Student: I have two sequences to start from. The first is the target, a 4'-phosphopantetheinyl transferase domain-containing protein from Saccharomycetales.
Target: MSRQVLGLGNDVVNIQRFRNILVHHGINSSYVKRLTQRILNERHEYPRFASLLPKGISGEISGDKIDSSTLHRCCQILAGSWASKEALFKSLDPHHQKHFVFKNWYKWNDENGKPNIQIDRSVAPSDNMTEDQFMLSISHDGDMLIATVLRIGNVELPDR
The second is the binder, an 81-residue minibinder.
Starting binder: DREVRRLRRELMRAYRRFERSGTKEDLRAASRAFKAAQRAEPLDELIEFANKEGVDSSVIIFFKLSDEENFDDFAELLTND

The predicted pose of the binder on its target:
Amino acid sequence: MSRQVLGLGNDVVNIQRFRNILVHHGINSSYVKRLTQRILNERHEYPRFASLLPKGISGEISGDKIDSSTLHRCCQILAGSWASKEALFKSLDPHHQKHFVFKNWYKWNDENGKPNIQIDRSVAPSDNMTEDQFMLSISHDGDMLIATVLRIGNVELPDR
Amino acid sequence: DREVRRLRRELMRAYRRFERSGTKEDLRAASRAFKAAQRAEPLDELIEFANKEGVDSSVIIFFKLSDEENFDDFAELLTND
């Protein structure tokens, strides 16, 4: 048995694109709620995003105000999750790409702050399951965020 | 099979039009072409073909997830209009 890189994916996203969507529709809008719930894992990602939402503020654009640093943090969460899962998708074989759903996967940081990506076993069907491991790296500069995913699995080497 | 090859060609024509225009109208046409092709062959084989042809993975994911009821939920992430 040998550990091999079986797939590699990356994705680059402009965080400003998420900002434009959130501002246009309003961060508390039903549109934004549906969009974020399709991208973010319900158990491991959405609660953190939701904790940043302003209380008592309508979802309508007109009359709404949101602190710019809070808005930026919301956009970072969405863009980071999006780019990580796009990179993950690119690392998968076609069978697992067939079953891929954004919200069945989640990004999390370990005790050292290292980002990881993982399937949520409580919601994902057995067809999505894999024994492969995934390494995630995220960098950003200004409004650009890049995520890279390596898919690592075991391969039996042929005898000579 | 001839039908699979025809549907793949129609998909790529629609996708390339979207790639040039970036419009929701062209994305919707490409999505419909993908769904038609999906009915004629296994989804994993269609995804493999699309990957080899250089279709953007975010668009492939959109094709598999969207339908007429939820098209707009992701379309703004992929379009310029």
């Amino acid at each position: 048995m040998s550990r091999q890189v079986l797939g590699l994916g990356n994705d680059v996203v402009n965080i400003q694109r998420f900002r434009n969507i959130l501002v246009h529709h309003g961060i508390n809008s039903s549109y934004v709620k549906r969009l974020t719930q399709r991208i973010l894992n319900e158990r491991h990602e959405y609660p953190r995003f939701a904790s940043l939402l302003p209380k008592g503020i309508s979802g309508e654009i007109s009359g709404d105000k949101i602190d710019s640093s809070t808005l930026h943090r919301c956009c970072q969460i969405l863009a980071g999750s999006w780019a990580s899962k796009e990179a993950l998708f690119k690392s998968l074989d076609p069978h697992h790409q067939k079953h891929f759903v954004f919200k069945n996967w989640y990004k999390w940081n370990d005790e050292n702050g290292k980002p990881n990506i993982q399937i949520d076993r409580s919601v994902a069907p057995s067809d999505n399951m894999t024994e492969d491991q995934f390494m995630l790296s995220i960098s950003h500069d200004g409004d650009m965020l890049i995520a890279t995913v390596l898919r690592i699995g075991n391969v039996e080497l042929p005898d000579r | 099979d001839r039908e699979v090859r025809r549907l793949r060609r129609e998909l790529m024509r629609a996708y390339r039009r979207f790639e040039r225009s970036g419009t929701k109208e062209d994305l919707r046409a490409a999505s419909r072409a993908f769904k038609a092709a999906q009915r004629a062959e296994p989804l994993d084989e269609l995804i493999e073909f699309a990957n080899k042809e250089g279709v953007d993975s975010s668009v492939i994911i959109f094709f598999k997830l969207s339908d007429e009821e939820n098209f707009d939920d992701f379309a703004e992430l992929l379009t310029n209009d």
Where do they meet?

Tutor: Mostly along helices of the target, from Arg17 to Ile39 and from Trp82 to Phe102, with Phe100 in a loop. The patch mixes greasy residues (Phe18, Leu35, Trp82, Phe89, Phe102) with basic ones (Arg17, Arg34, Arg38, Lys98). The binder covers it with its third, fourth and fifth helices. Every structure and every binding effect we discuss is a model's prediction, so experiments might tell a different story.

Student: Take the binder's Phe74, on helix 5, which touches the target's Leu35, Arg38, Ile39, Trp82 and Phe102. What does p.Phe74Asp do?

Tutor: It is predicted to weaken binding greatly. Asp74 keeps no lasting contact with the target, and the whole binder settles in a different pose. A likely reason is that a small, charged side chain is a poor replacement for a ring in a largely nonpolar pocket.

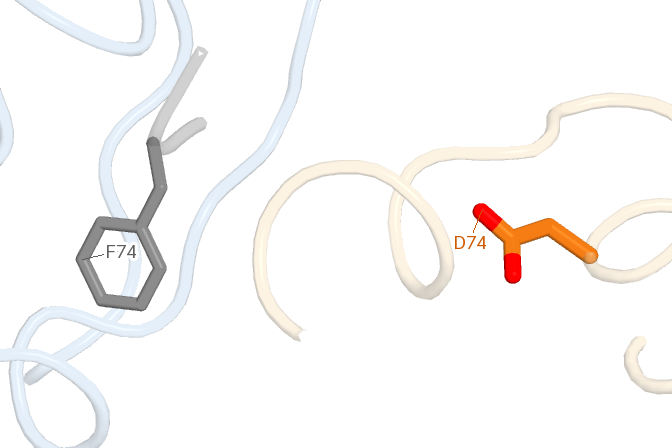
p.Phe74Asp, with the old side chain gray, the new one orange and the target blue; the old binder is laid onto the new pose, and no target residue is close enough to be drawn. Dashes in these pictures mark polar contacts in a single prediction; the text follows the consensus of the predictions, so the two can differ.

Student: Asp72 is also on helix 5, and its backbone hydrogen-bonds to the target's Tyr31. What about p.Asp72Ser?

Tutor: This mutation is expected to hurt badly. The bond to Tyr31 disappears and the pose shifts again. Since the backbone made that bond, the contacts alone don't say why a new side chain matters so much.

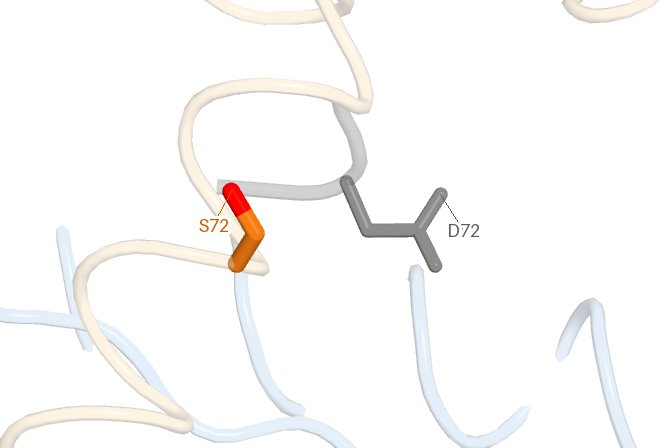
p.Asp72Ser, with the old binder laid onto the new pose; no target residue is close enough to be drawn.

Student: Back at position 74, what does p.Phe74Trp do?

Tutor: Predicted binding is improved, so Trp74 is carried forward. It still touches the target's Arg38, Trp82 and Phe102, but loses steady contact with Leu35 and Ile39, and Asp72 gives up its bond to Tyr31. The large aromatic side chain plainly suits this greasy site, though the contact list doesn't show why it should beat Phe.

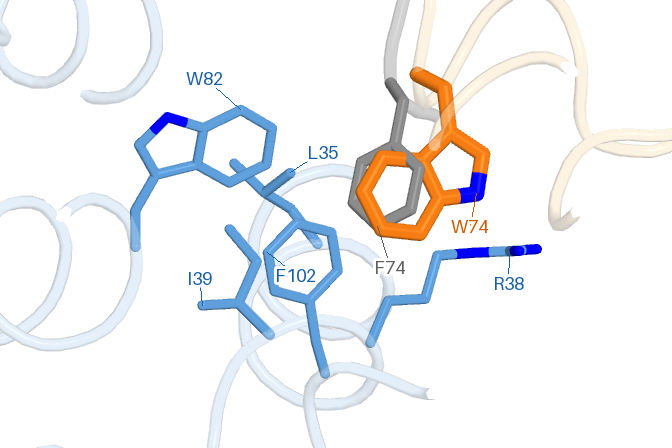
p.Phe74Trp beside the target's Leu35, Arg38, Ile39, Trp82 and Phe102.

Student: Next, a triple mutant of the best design so far: p.Ile60Tyr and p.Lys64Ala on helix 4, with p.Leu77Ile on helix 5.

Tutor: The combination is computed to be very unfavorable. Tyr60 still touches the target's Phe89, as Ile60 did. Lys64 had hydrogen-bonded through its side chain to the backbone of Lys98 and Phe100, and Ala64 reaches nothing. Ile77 keeps its backbone bond to Arg17 but trades contact with Ile21 for Leu35. Binder residues Asp44 and Ile47 also lose their hold on Lys98. The three changes came together, so none can be blamed alone.

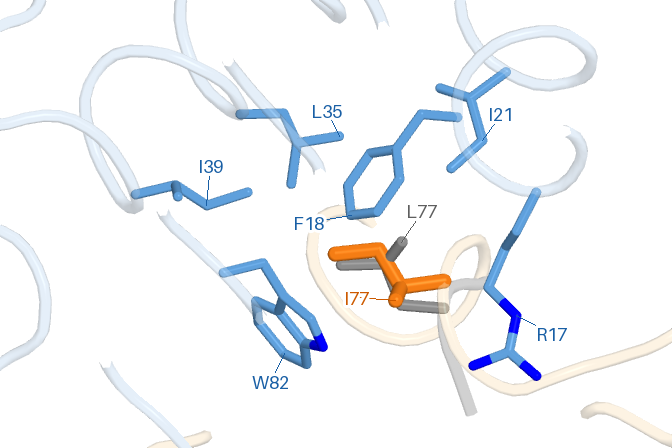
p.Leu77Ile from the triple mutant, near the target's Arg17, Phe18, Ile21, Leu35, Ile39 and Trp82.

Student: And p.Leu43Val on helix 3, with p.Glu76Asp and p.Leu77Phe on helix 5?

Tutor: Predicted binding is sharply reduced. Val43 still meets the target's Lys98. Asp76 loses Glu76's contact with Ile21 and its hydrogen bonds to His25 and Tyr31, perhaps because its side chain is shorter, though its backbone now bonds to Arg17. Phe77 touches plenty, including Phe18 and Trp82, but drops Leu77's backbone bond to Arg17. Which change costs most is unresolved.

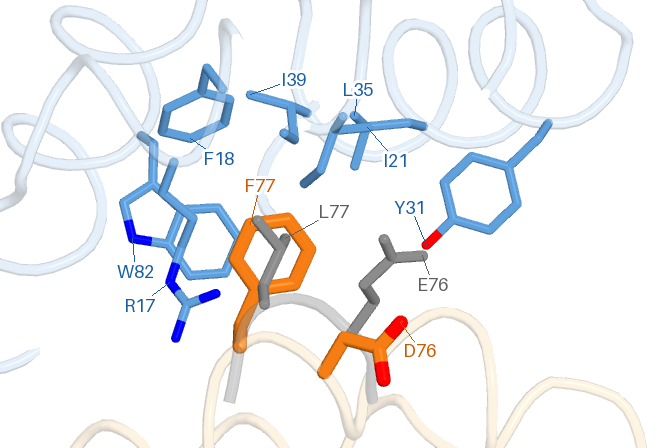
p.Leu77Phe and p.Glu76Asp near the target's Arg17, Phe18, Ile21, Tyr31, Leu35, Ile39 and Trp82.

Student: Another triple: p.Glu48Asp and p.Asn51Asp on helix 3, plus p.Lys64Ala on helix 4. Glu48 touches the target's Pro94, Asn51 hydrogen-bonds to Gln97, and Lys64 holds the Lys98 and Phe100 backbone.

Tutor: Together they are expected to hurt a great deal. The model can't place this mutant reliably, so its new contacts can't be read. All three positions had been in use, and the result doesn't separate them.

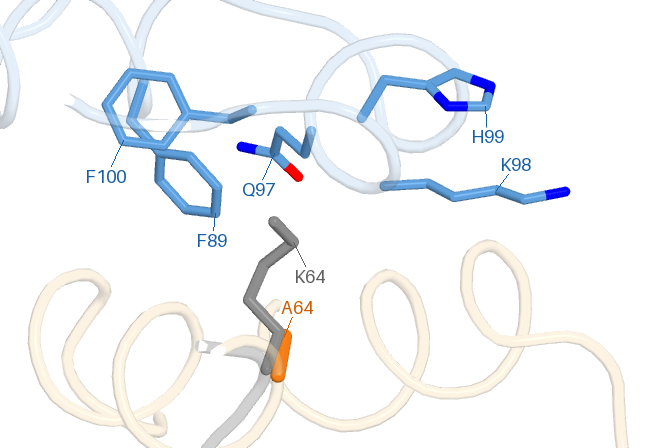
p.Lys64Ala, laid onto the earlier design's pose, near the target's Phe89, Gln97, Lys98, His99 and Phe100.

Student: Now a single mutation, p.Ile47Thr. Ile47 sits on helix 3 against the target's Gln97 and Lys98.

Tutor: It is predicted to weaken binding severely, and here the blame falls on one residue. The model again finds no trustworthy placement. Thr is smaller and more polar than Ile, so it probably offers too little nonpolar surface here.

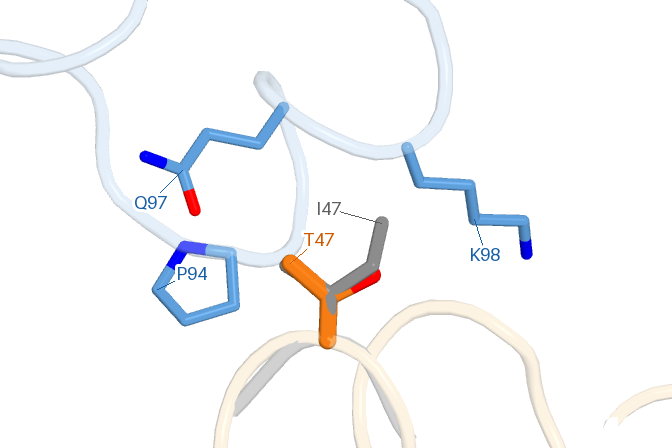
p.Ile47Thr, laid onto the earlier design's pose, near the target's Pro94, Gln97 and Lys98.

Student: Then p.Asp1Asn at the loose start of the chain, p.Lys64Met on helix 4 and p.Ser66Thr in the loop after it?

Tutor: The set is predicted to strengthen binding, and all three mutations are carried forward. Positions 1 and 66 have no steady target contact before or after. Met64 gives up Lys64's hydrogen bonds but touches the target's Phe89 and Lys98, while the binder's Asp44 gains a salt bridge with Lys98. Removing one positive charge from beside another may help, though the gain belongs to the set.

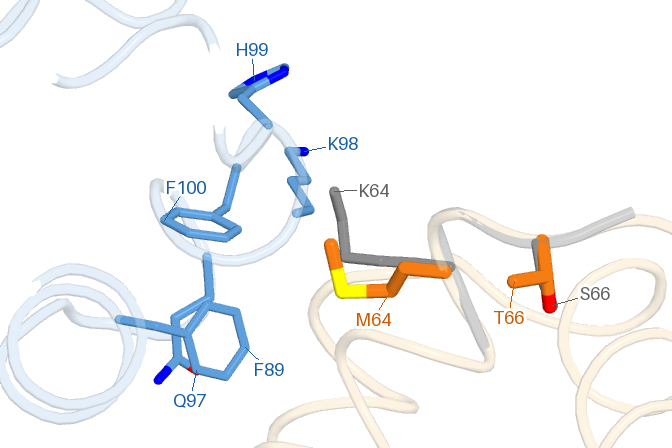
p.Lys64Met and p.Ser66Thr near the target's Phe89, Gln97, Lys98, His99 and Phe100.

Student: With those in place, what of p.Glu25Lys on helix 2, p.Leu65Asp on helix 4 and p.Trp74Met on helix 5?

Tutor: Predicted binding is improved again, and this trio joins the best design so far. Position 25 touches nothing on the target either way. Leu65 had met Phe102; Asp65 instead forms a salt bridge with Arg38, a natural match of opposite charges, and its backbone bonds there too. Met74 keeps Arg38, Trp82 and Phe102, and swaps Ile39 for Leu35. Nearby, Asn70 and Asp73 gain contacts with Arg38, while Glu76 loses its bond to Tyr31. No single mutation can claim the credit.

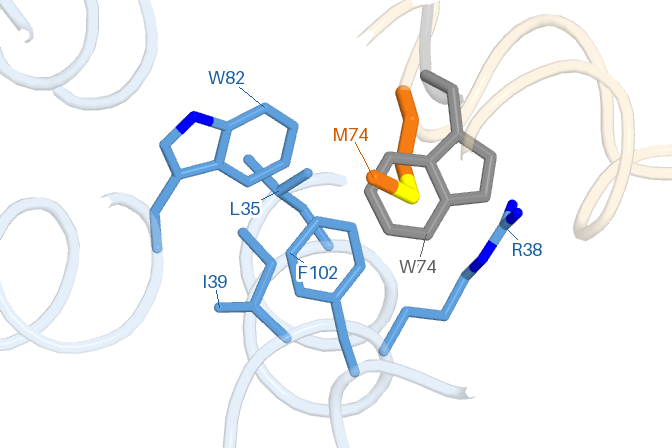
p.Trp74Met near the target's Leu35, Arg38, Ile39, Trp82 and Phe102.

Student: Next come p.Asp44Asn on helix 3, p.Ile60Leu on helix 4 and p.Leu78Tyr on helix 5.

Tutor: This mutant is computed to be unfavorable. Asn44 keeps the target's Pro94 but loses Lys98, salt bridge included, as expected when a negative charge is removed. Leu60 makes firmer contact with Phe89, and Tyr78 reaches Trp82. Those added contacts don't rescue the combination.

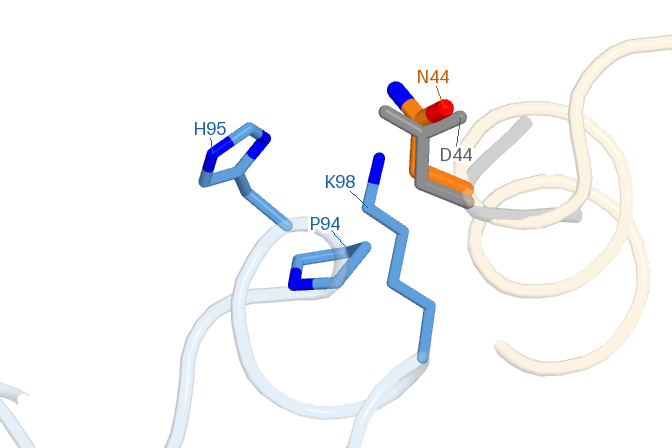
p.Asp44Asn near the target's Pro94, His95 and Lys98.

Student: Ile61, on helix 4, sits among the target's Phe89, Phe100 and Phe102. Does p.Ile61Trp change much?

Tutor: It is expected to hurt, even though Trp61 keeps all three contacts and adds Trp82. Met74 loses Phe102 in the process, while Glu76 regains its bond to Tyr31. The larger side chain may simply crowd its neighbors.

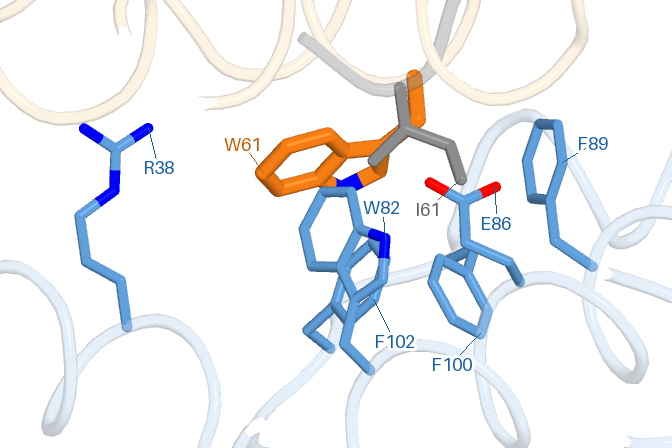
p.Ile61Trp near the target's Arg38, Trp82, Glu86, Phe89, Phe100 and Phe102.

Student: And p.Asp65Gln, which removes the charge facing the target's Arg38?

Tutor: Predicted binding is essentially unchanged, so Asp65 stays. Gln65 loses the salt bridge but keeps the backbone bond to Arg38, and its side chain hydrogen-bonds to the backbone of Phe100. One polar contact seems to stand in for another.

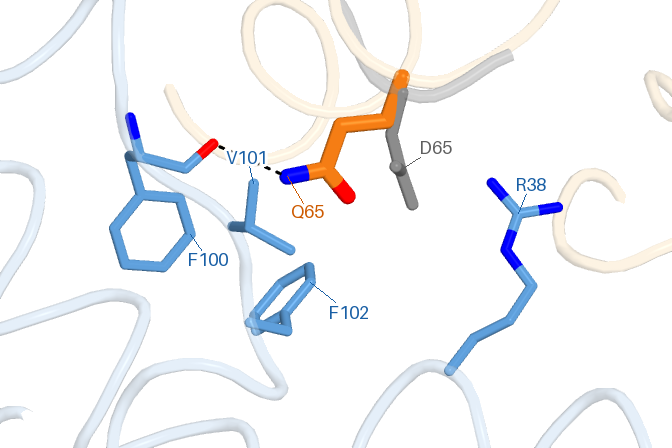
p.Asp65Gln near the target's Arg38, Phe100, Val101 and Phe102.

Student: What about p.Leu43Phe on helix 3 with p.Asp72Asn and p.Leu77Ala on helix 5?

Tutor: Together they are predicted to weaken binding greatly. Phe43 still touches the target's Lys98. Asn72 loses the backbone bond to Tyr31. Ala77 keeps its backbone bond to Arg17 but gives up Phe18, Ile21, Leu35 and Trp82, which fits its much smaller side chain. The shares of the loss remain unknown.

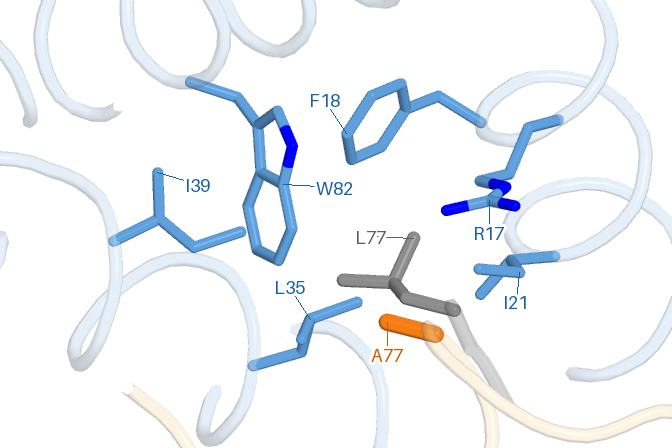
p.Leu77Ala near the target's Arg17, Phe18, Ile21, Leu35, Ile39 and Trp82.

Student: Met64 now touches the target's Phe89 and Lys98. How does p.Met64Phe compare?

Tutor: It comes out level with the best design so far in predicted binding, and Met64 stays. Phe64 keeps Phe89 and lets go of Lys98. Either nonpolar side chain appears to serve.

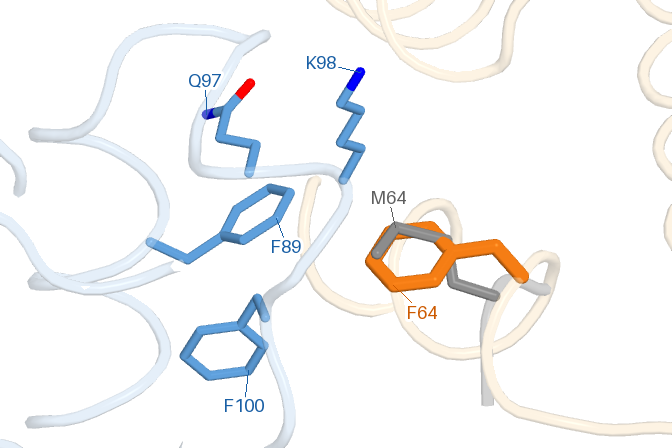
p.Met64Phe near the target's Phe89, Gln97, Lys98 and Phe100.

Student: Another triple: p.Asp44Glu and p.Ile47Lys on helix 3, with p.Leu77Phe on helix 5.

Tutor: It is computed to be highly unfavorable, and the model offers no dependable pose to interpret. Before the change, Asp44 paired with the target's Lys98, and Ile47 touched Pro94, Gln97 and Lys98. Lys47 would bring a positive charge close to Lys98, a plausible problem, but not one this mutant isolates.

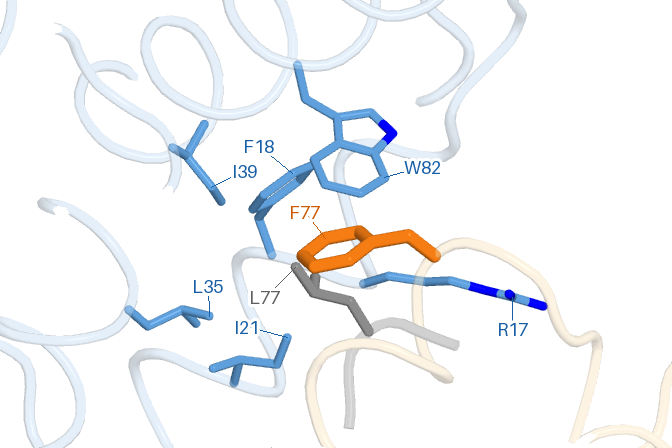
p.Leu77Phe near the target's Arg17, Phe18, Ile21, Leu35, Ile39 and Trp82.

Student: Leu78, near the end of helix 5, only grazes the target's Arg17. What about p.Leu78Phe?

Tutor: Predicted binding is unchanged, and Leu78 stays. Phe78 gains Trp82, and Thr66 gains a hydrogen bond to Arg38, but Asp73 loses its contact and salt bridge with Arg38. Gains and losses may roughly cancel.

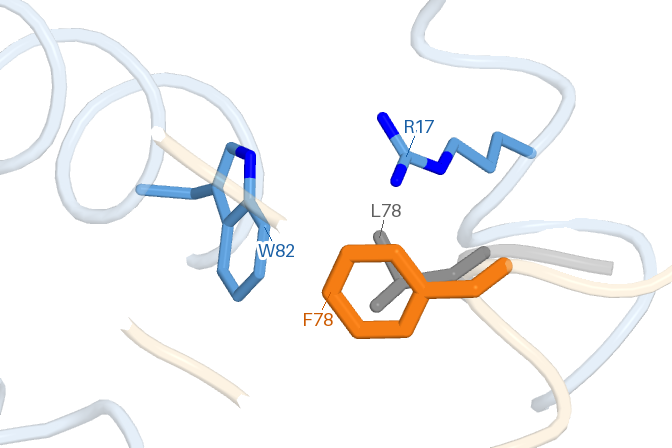
p.Leu78Phe near the target's Arg17 and Trp82.

Student: And p.Asp44Trp, which gives up the charge facing the target's Lys98?

Tutor: No real change in binding is predicted, so Asp44 stays. Trp44 loses Lys98 and its salt bridge, keeps Pro94 and adds His95. Its broad aromatic surface may make up for the missing charge.

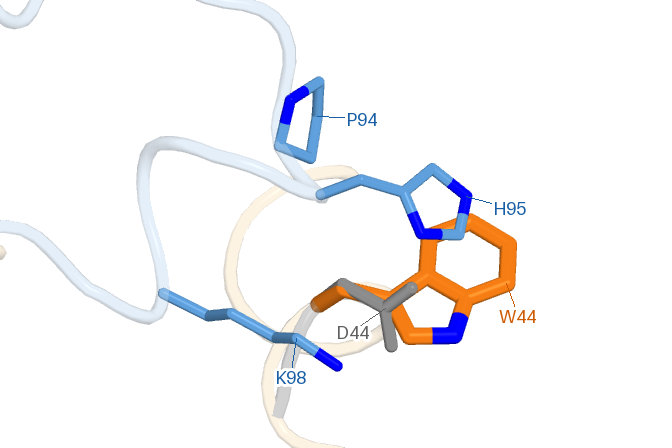
p.Asp44Trp near the target's Pro94, His95 and Lys98.

Student: Last, p.Ile47Tyr on helix 3, p.Ile61Tyr on helix 4 and p.Asn70Asp in the loop before helix 5.

Tutor: The trio is expected to hurt severely, again with no pose firm enough to read. It disturbs two nonpolar contact points at once, plus Asn70, which had touched the target's Arg38 and bonded to it through its backbone. The separate effects can't be told apart.

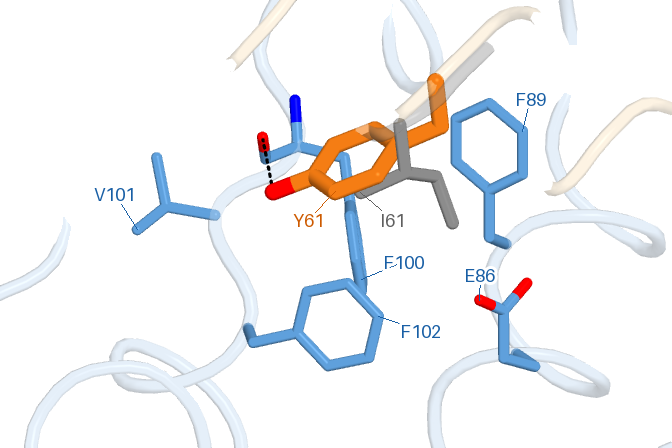
p.Ile61Tyr near the target's Glu86, Phe89, Phe100, Val101 and Phe102.

Student: So which design finishes on top?

Tutor: The one carrying p.Asp1Asn, p.Glu25Lys, p.Lys64Met, p.Leu65Asp, p.Ser66Thr and p.Phe74Met, the last reached by way of Trp. Its predicted binding is much improved over the start.
Final binder: NREVRRLRRELMRAYRRFERSGTKKDLRAASRAFKAAQRAEPLDELIEFANKEGVDSSVIIFFMDTDEENFDDMAELLTND

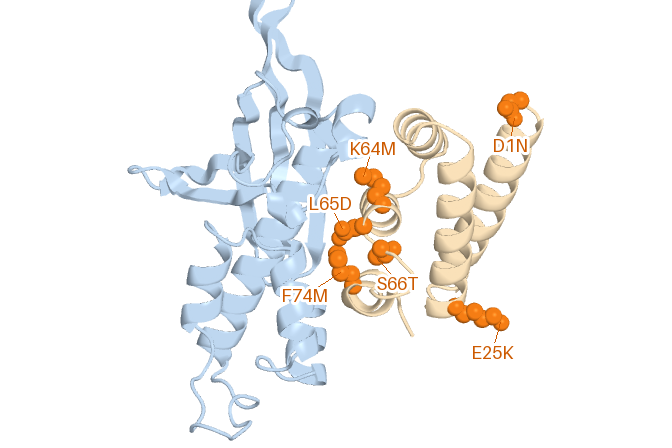
The whole final complex, target pale blue and binder pale orange, with side chains that differ from the start shown as orange spheres.

Student: What does this target want from a binder, then?

Tutor: The predictions favor a nonpolar core with acidic residues around it. Position 74 needs a sizeable nonpolar side chain against the target's Trp82 and Phe102: Phe, Trp and Met all hold there, while Asp alone is very costly. Keep Ile at 47, where Thr alone does great harm, and at 61, where even Trp hurts. Leu77 looks well suited to the pocket around Phe18 and Trp82, though its replacements were only tried in company. At 64, Met and Phe do equally well beside Phe89.

Around that core, acids suit the basic residues. Asp73 pairs with Arg34 and Arg38, though it was never varied. At 65, Asp or Gln serves Arg38 equally well, and at 44, Asp facing Lys98 can give way to Trp. Keep Asp72, since Ser alone is very damaging for reasons the contacts leave open. Glu76 is worth keeping for its bond to His25, with less certainty.

Avoid a charge at 74, a smaller polar residue at 47 and extra bulk at 61. And don't just count contacts: Trp61 gains one and is still predicted to bind less well.